# Side-chain changes in a minibinder against a Lysobacter DUF2501 protein

The binder covered a surface where strands, a short loop and a helix meet on the target, a DUF2501 domain-containing protein from Lysobacter. Leucine, phenylalanine, valine and alanine side chains lay there among polar and charged ones.

Target sequence: MKVHLPGLLALAVLAGSGCASSVPAAALVLPVLDSSVAGNIAGTLEYCVKNNYLSADAVSGVKDRLLEKVPGQGGFDKGEGGLLTGSDGKTFDLKGATSDVRRKACQQVLGAAGSLI

Starting minibinder, 77 residues: NEKREKAIKEVLDLAEFFQFMGDEPEEIAAQFEEEAEEFEDEEIREAMRRAIEVLKETGSPEEFVNALKEALEALLQ

In silico complex, binder last:
């Protein structure tokens, strides 16, 4: 199922999709966000919640399952600081991006986390 | 003006995020093409489309970003 941002009903729906759907979120393939960086993904989700790009309700189930099911806990602190890290070692600094891109990145990270659990 | 400068920064940040994601060039092109339609400035949209063509022709996200930067910086002259 392919969905379009910004229109997708990512199942989190809380932010951008308010509804309907807009088209469903693109399931962007994020090969650099795999289980080896699960701790950083979890921290990045916490950053996104703290900065109001994602709701705590949308994130909490995914974050808990992610930390429970995958062993990689490293990088959580960096993710909480907004430094998204890929398995290839590249980083994306959410704090430096414009707010619209930061919001899109948060939504993509949530989708990636969901597909890992 | 100020709106254009803001939009150009958003486009460049978006391109850098897609490059970070490591998707195949075809997926990057498709998603960037969808994002292009959300920008009101036709010259920015044309710059985005030209960079997408570079990405499709070369398969190189680096050349995509370089072409995009060159075209958008020309709009700020």
């Amino acid at each position: 199922m392919k969905v379009h941002l910004p229109g997708l009903l990512a199942l989190a729906v809380l932010a951008g999709s308010g509804c309907a759907s807009s088209v469903p979120a693109a399931a962007l393939v994020l090969p650099v966000l795999d289980s080896s960086v699960a701790g950083n993904i979890a921290g990045t989700l916490e950053y996104c919640v703290k900065n109001n790009y994602l709701s705590a309700d949308a994130v909490s189930g995914v974050k808990d399952r992610l930390l429970e099911k995958v062993p990689g806990q490293g990088g959580f602190d960096k993710g909480e600081g907004g430094l998204l890290t890929g398995s290839d070692g590249k980083t994306f600094d959410l704090k430096g991006a414009t707010s619209d891109v930061r919001r899109k990145a948060c939504q993509q990270v949530l989708g990636a986390a969901g597909s890992l659990i | 003006n100020e709106k254009r400068e803001k939009a150009i920064k958003e486009v460049l940040d978006l391109a850098e995020f897609f490059q970070f994601m490591g998707d195949e060039p075809e997926e990057i092109a498709a998603q960037f093409e969808e994002e292009a339609e959300e920008f009101e400035d036709e010259e920015i949209r044309e710059a985005m489309r030209r960079a997408i063509e570079v990405l499709k022709e070369t398969g190189s996200p680096e050349e995509f970003v370089n072409a995009l930067k060159e075209a958008l910086e020309a709009l700020l002259q």

All structures, and all gains, losses or ties in binding, were computed rather than measured.

On the target, the strands supplied L84 to G86 and K90 to F92, the loop supplied A97 and T98, and the helix supplied D100, V101, K104, A105 and Q108. The binder's first helix lay across this surface, with some further contacts from its second helix. Each design was made from the parent, the best design up to that point, and compared with it.

## Design 1: E34Q

E34Q left predicted affinity about the same. In the binder's second helix, E34 had formed a hydrogen bond to target H4, whereas the uncharged glutamine found no lasting partner. That bond therefore seemed to contribute little, and the parent was kept.

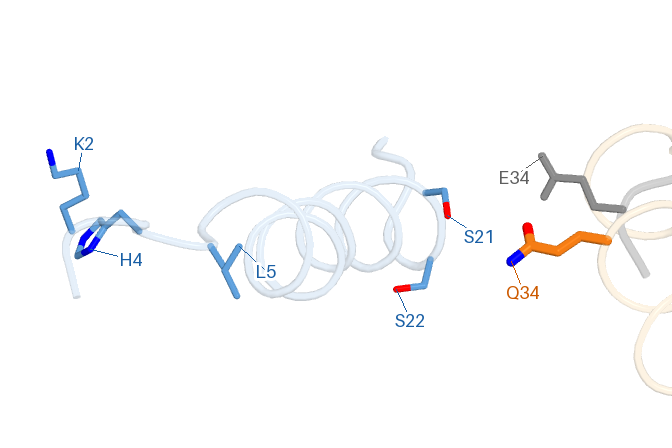
E34Q, with the old side chain in gray, the new one in orange, and target residues including K2, H4 and L5 in blue. In every panel, a dashed line is a polar contact in that particular model; the discussion ignores those that don't recur across predictions.

## Design 2: M21F

Predicted affinity fell with M21F. The methionine, in the first helix, had rested against target L30, and the phenylalanine also reached target V32, L33, L84 and F92. However, the binder shifted, and its neighbouring F20 lost contact with target V32. The rigid ring may have gained its hydrophobic partners at the expense of the overall fit. M21 stayed.

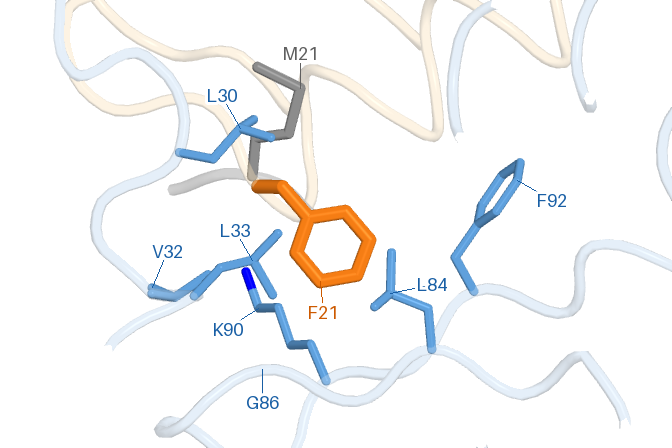
M21F among target L30, V32, L33, L84 and F92.

## Design 3: Q31E

Q31E made no appreciable difference to predicted affinity. The second-helix glutamine had no persistent contact in the parent. Glutamate lay against target L28, while binder E35 stopped packing against target K104. These effects may have cancelled or both been small, and the change was dropped.

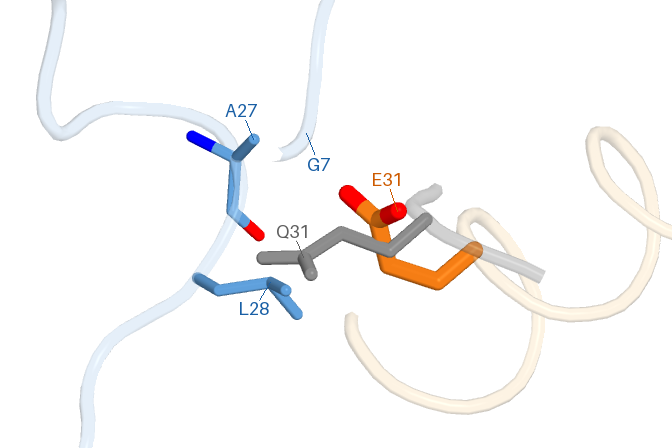
Q31E near target G7, A27 and L28.

## Design 4: E34W

With E34W, predicted affinity held level. Tryptophan exchanged the hydrogen bond to target H4 for packing against target V23. Since acidic, amide and aromatic side chains all fared alike, position 34 appeared to matter little. The parent retained glutamate.

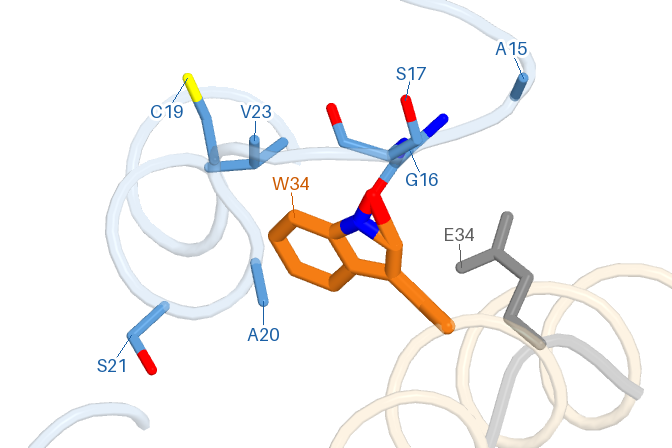
E34W beside target A20, S21 and V23.

## Design 5: E10T

E10T raised predicted affinity. In the first helix, E10 had packed against target T98 but held its negative charge near target D100. Threonine kept the packing and added a hydrogen bond to T98. Both that bond and relief of charge repulsion could have helped, and this change did not separate them. The design became the parent.

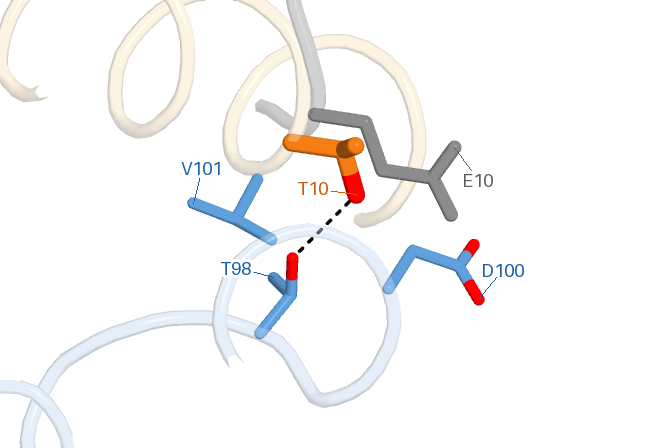
E10T with target T98, D100 and V101.

## Design 6: D23R

Predicted affinity was essentially unchanged by D23R. From the loop after the binder's first helix, aspartate had grazed target V29, L30 and P31; arginine brushed V29, L30 and Q108 just as lightly. Reversing the charge apparently meant little with such faint contacts, and D23 was kept.

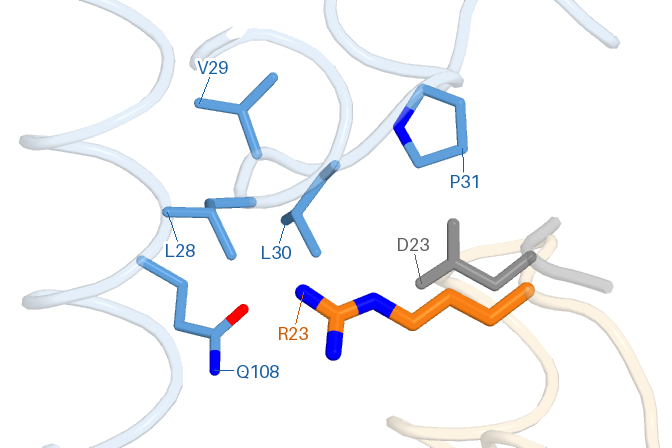
D23R near target V29, L30, P31 and Q108.

## Design 7: Q19S

Q19S brought neither a predicted gain nor a loss. Although this position belonged to the first helix, neither glutamine nor the shorter serine engaged the target consistently, which probably explained the tolerance. The change was not carried forward.

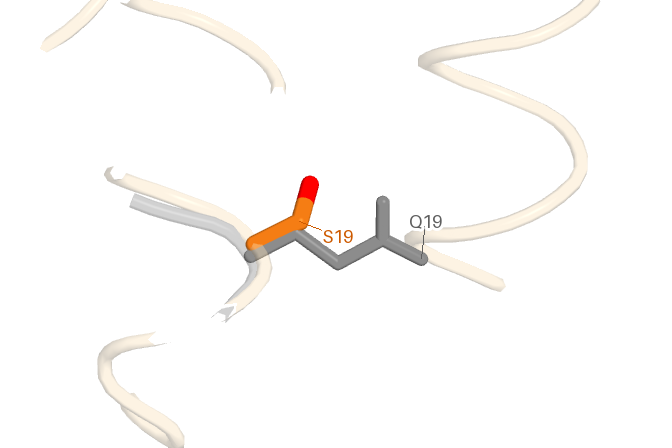
Q19S, with no target residue close enough to be drawn.

## Design 8: D23E

After D23E, predicted affinity stayed close to the parent's. Lengthening the acidic loop side chain replaced glancing contacts with target V29, L30 and P31 by an equally slight touch on target L28. No substantial interaction was made or broken, and the parent stood.

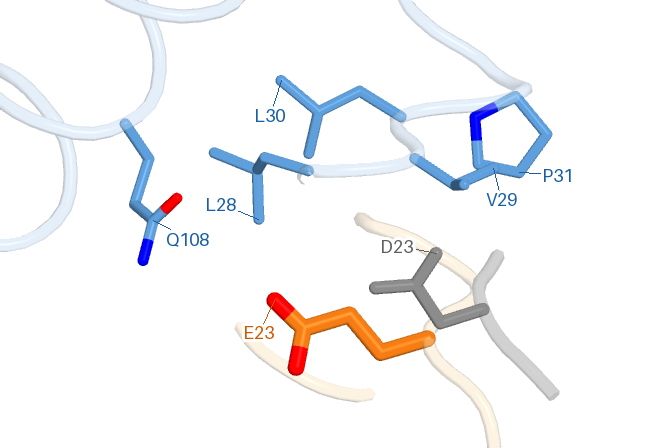
D23E alongside target L28, V29, L30 and P31.

## Design 9: F17I

F17I caused a large predicted loss of affinity. From the first helix, F17 had spanned the target's strand residue F92 and helix residues A105 and Q108. Isoleucine still met F92 and A105 but no longer reached Q108. Hydrophobicity alone seemed insufficient: the site probably favored the length and flat face of a ring, which can also pair with the aromatic target F92. F17 was retained.

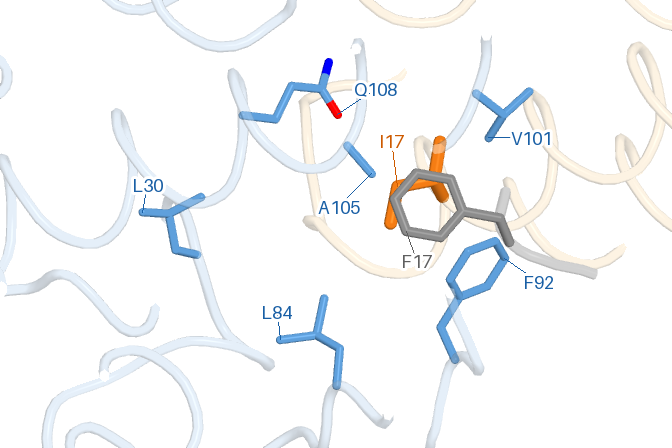
F17I facing target F92, V101, A105 and Q108.

## Design 10: F20I

Predicted affinity was lower with F20I. One helical turn beyond binder F17, F20 had covered target L84 to G86 and K90 to F92, along with V32 and L33. Isoleucine held only the K90 to F92 stretch. The binder moved, its F17 picking up target L84 and its M21 losing target L30. A smaller, branched side chain apparently could not cover the strands as the broad ring had, so F20 remained.

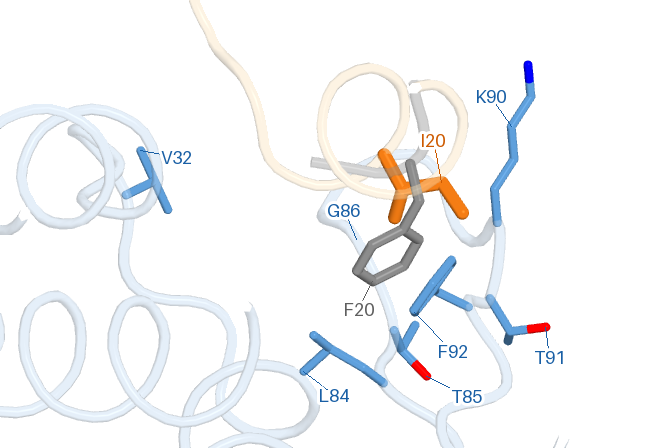
F20I over target L84 to G86 and K90 to F92.

## Design 11: E27I

E27I had little effect on predicted affinity. Binder E27, in the second helix, had formed a salt bridge with target K2 in the starting design but had no stable partner in the current parent. Isoleucine settled against target L28, a hydrophobic contact that brought no evident benefit, and the change was set aside.

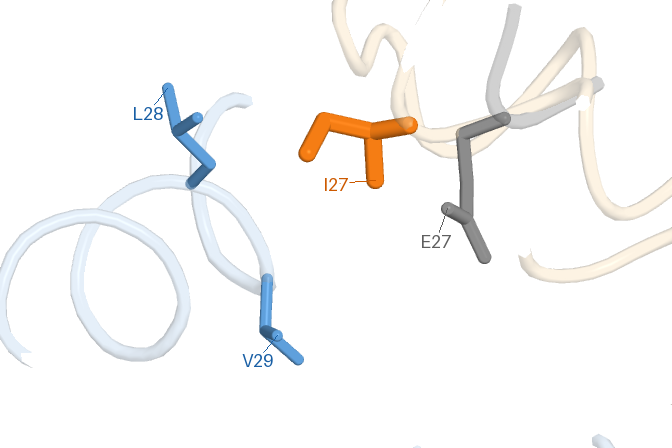
E27I next to target L28 and V29.

## Design 12: E27L

Predicted affinity remained steady with E27L. Leucine only skimmed target L28, where glutamate had made no sustained contact. Together with Q31E, D23E and E27I, this suggested that approaching target L28 offered little. E27 stayed in the parent.

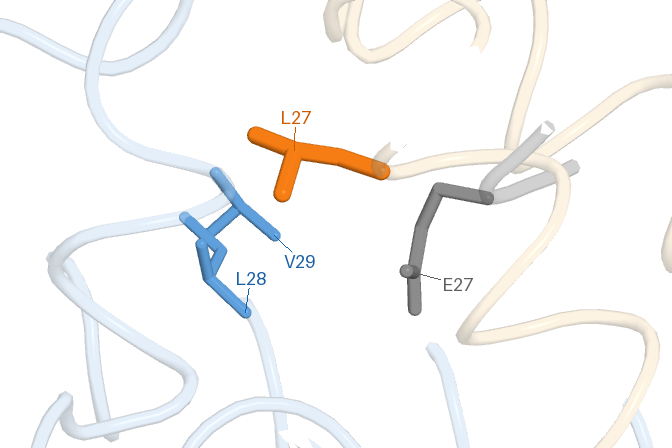
E27L with target L28 and V29.

## Design 13: K9Y

K9Y lowered predicted affinity. In the parent, this first-helix lysine lay along target T98 and donated a hydrogen bond to the backbone of target G96. Tyrosine lost the bond and scarcely reached T98, while binder E16 lost its packing against target F92. A flexible chain ending in an amine probably suited this backbone site better than a rigid ring. K9 was kept.

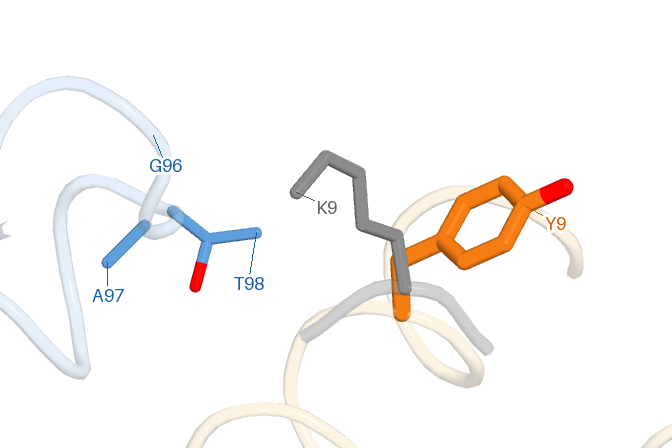
K9Y beside target G96, A97 and T98.

## Design 14: G22M

G22M produced a predicted gain in affinity. The binder's loop glycine had lightly touched target P31 and V32, yet methionine made no lasting target contact. Elsewhere, binder D23 came near the like-charged target D88, and binder F20 lost target V32. These contacts did not explain the gain. Replacing glycine might have restrained the loop, but that remained conjecture. The E10T/G22M design became the parent.

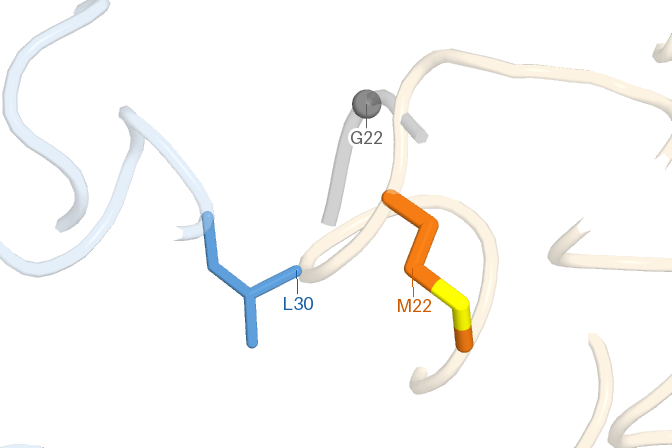
G22M near target L30, with the old binder laid onto the new pose.

## Design 15: K6Y

Predicted affinity rose with K6Y. Early in the first helix, lysine had made only marginal contact with target T98. Tyrosine packed against target T98 and D100 and formed hydrogen bonds to S99 and D100, including the D100 backbone, as the binder shifted position. A ring tipped with a hydroxyl seemed well suited to this polar start of the target helix, in contrast to the same substitution at binder position 9. K6Y joined E10T/G22M in the parent.

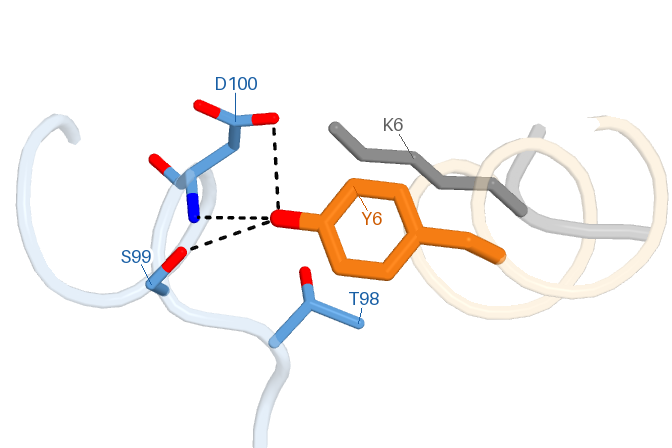
K6Y at target T98, S99 and D100.

## Design 16: D23R

On the K6Y/E10T/G22M parent, D23R gave a predicted loss of affinity. Here the loop aspartate had no regular target contact. Arginine formed a salt bridge with target D88, the binder repositioned, and its L14 gained packing against target K104. The added contacts did not account for the loss, although the movement may have carried a cost. Because D23R had been neutral in design 6, its effect appeared to depend on the surrounding sequence and pose. It was not adopted.

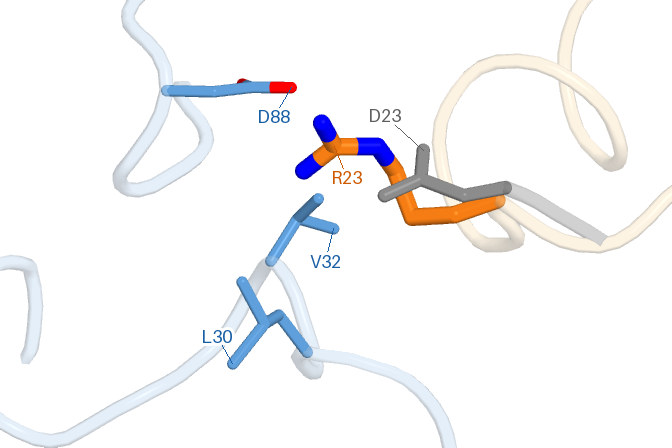
D23R with target L30, V32 and D88, the old binder superimposed on the new pose.

## Design 17: L14I

With L14I, predicted affinity fell. The first-helix leucine had sat against target V101, which isoleucine only grazed. The binder shifted, gaining a backbone hydrogen bond from its Q19 and a salt bridge from its D23, both to target K90. Branching nearer the backbone probably spoiled the fit against V101, and the new polar contacts apparently did not compensate. L14 was retained.

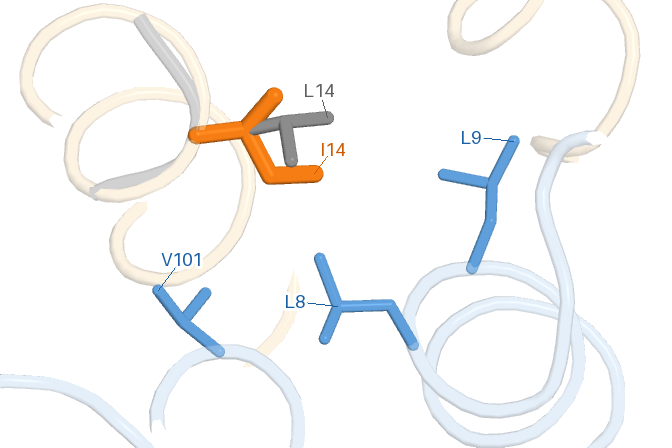
L14I with target L8, L9 and V101, the old binder overlaid on the new pose.

## The final design: K6Y/E10T/G22M

Design 15 was the best overall. Its predicted affinity was far higher than that of the starting design, and its interface was modelled with confidence.

Final sequence: NEKREYAIKTVLDLAEFFQFMMDEPEEIAAQFEEEAEEFEDEEIREAMRRAIEVLKETGSPEEFVNALKEALEALLQ

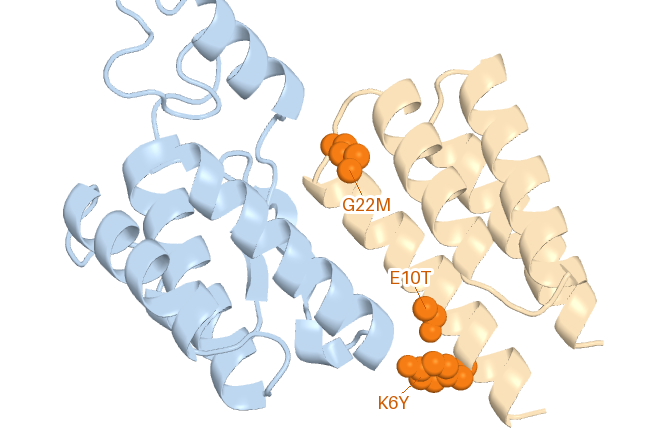
The whole final complex, with the target in pale blue, the binder in pale orange and the K6Y/E10T/G22M side chains as orange spheres.

## What the predictions favored

The binder's first helix carried most of the interface. Around target G96 to D100, the predictions favored side chains able to form hydrogen bonds: tyrosine at binder position 6, lysine at 9 and a small, neutral threonine at 10. Farther along, they favored hydrophobic residues of particular shapes: leucine at 14 against target V101, and phenylalanine at 17 and 20 to span the target's helix and strands. Methionine was preferred to glycine at loop position 22, for reasons the contacts left unclear. Binder D13, E16 and E35 also met the target, but were never varied.

The predictions argued against isoleucine at binder positions 14, 17 and 20, the aromatic replacements tried at 9 and 21, an acidic side chain at 10 beside target D100, and arginine at 23 in the final sequence. The changes tried at 19, 27, 31 and 34 made little difference. Extra contacts at the margins did not reliably raise predicted affinity, so the favored approach was to preserve the hydrophobic fit while improving the polar contacts around target T98.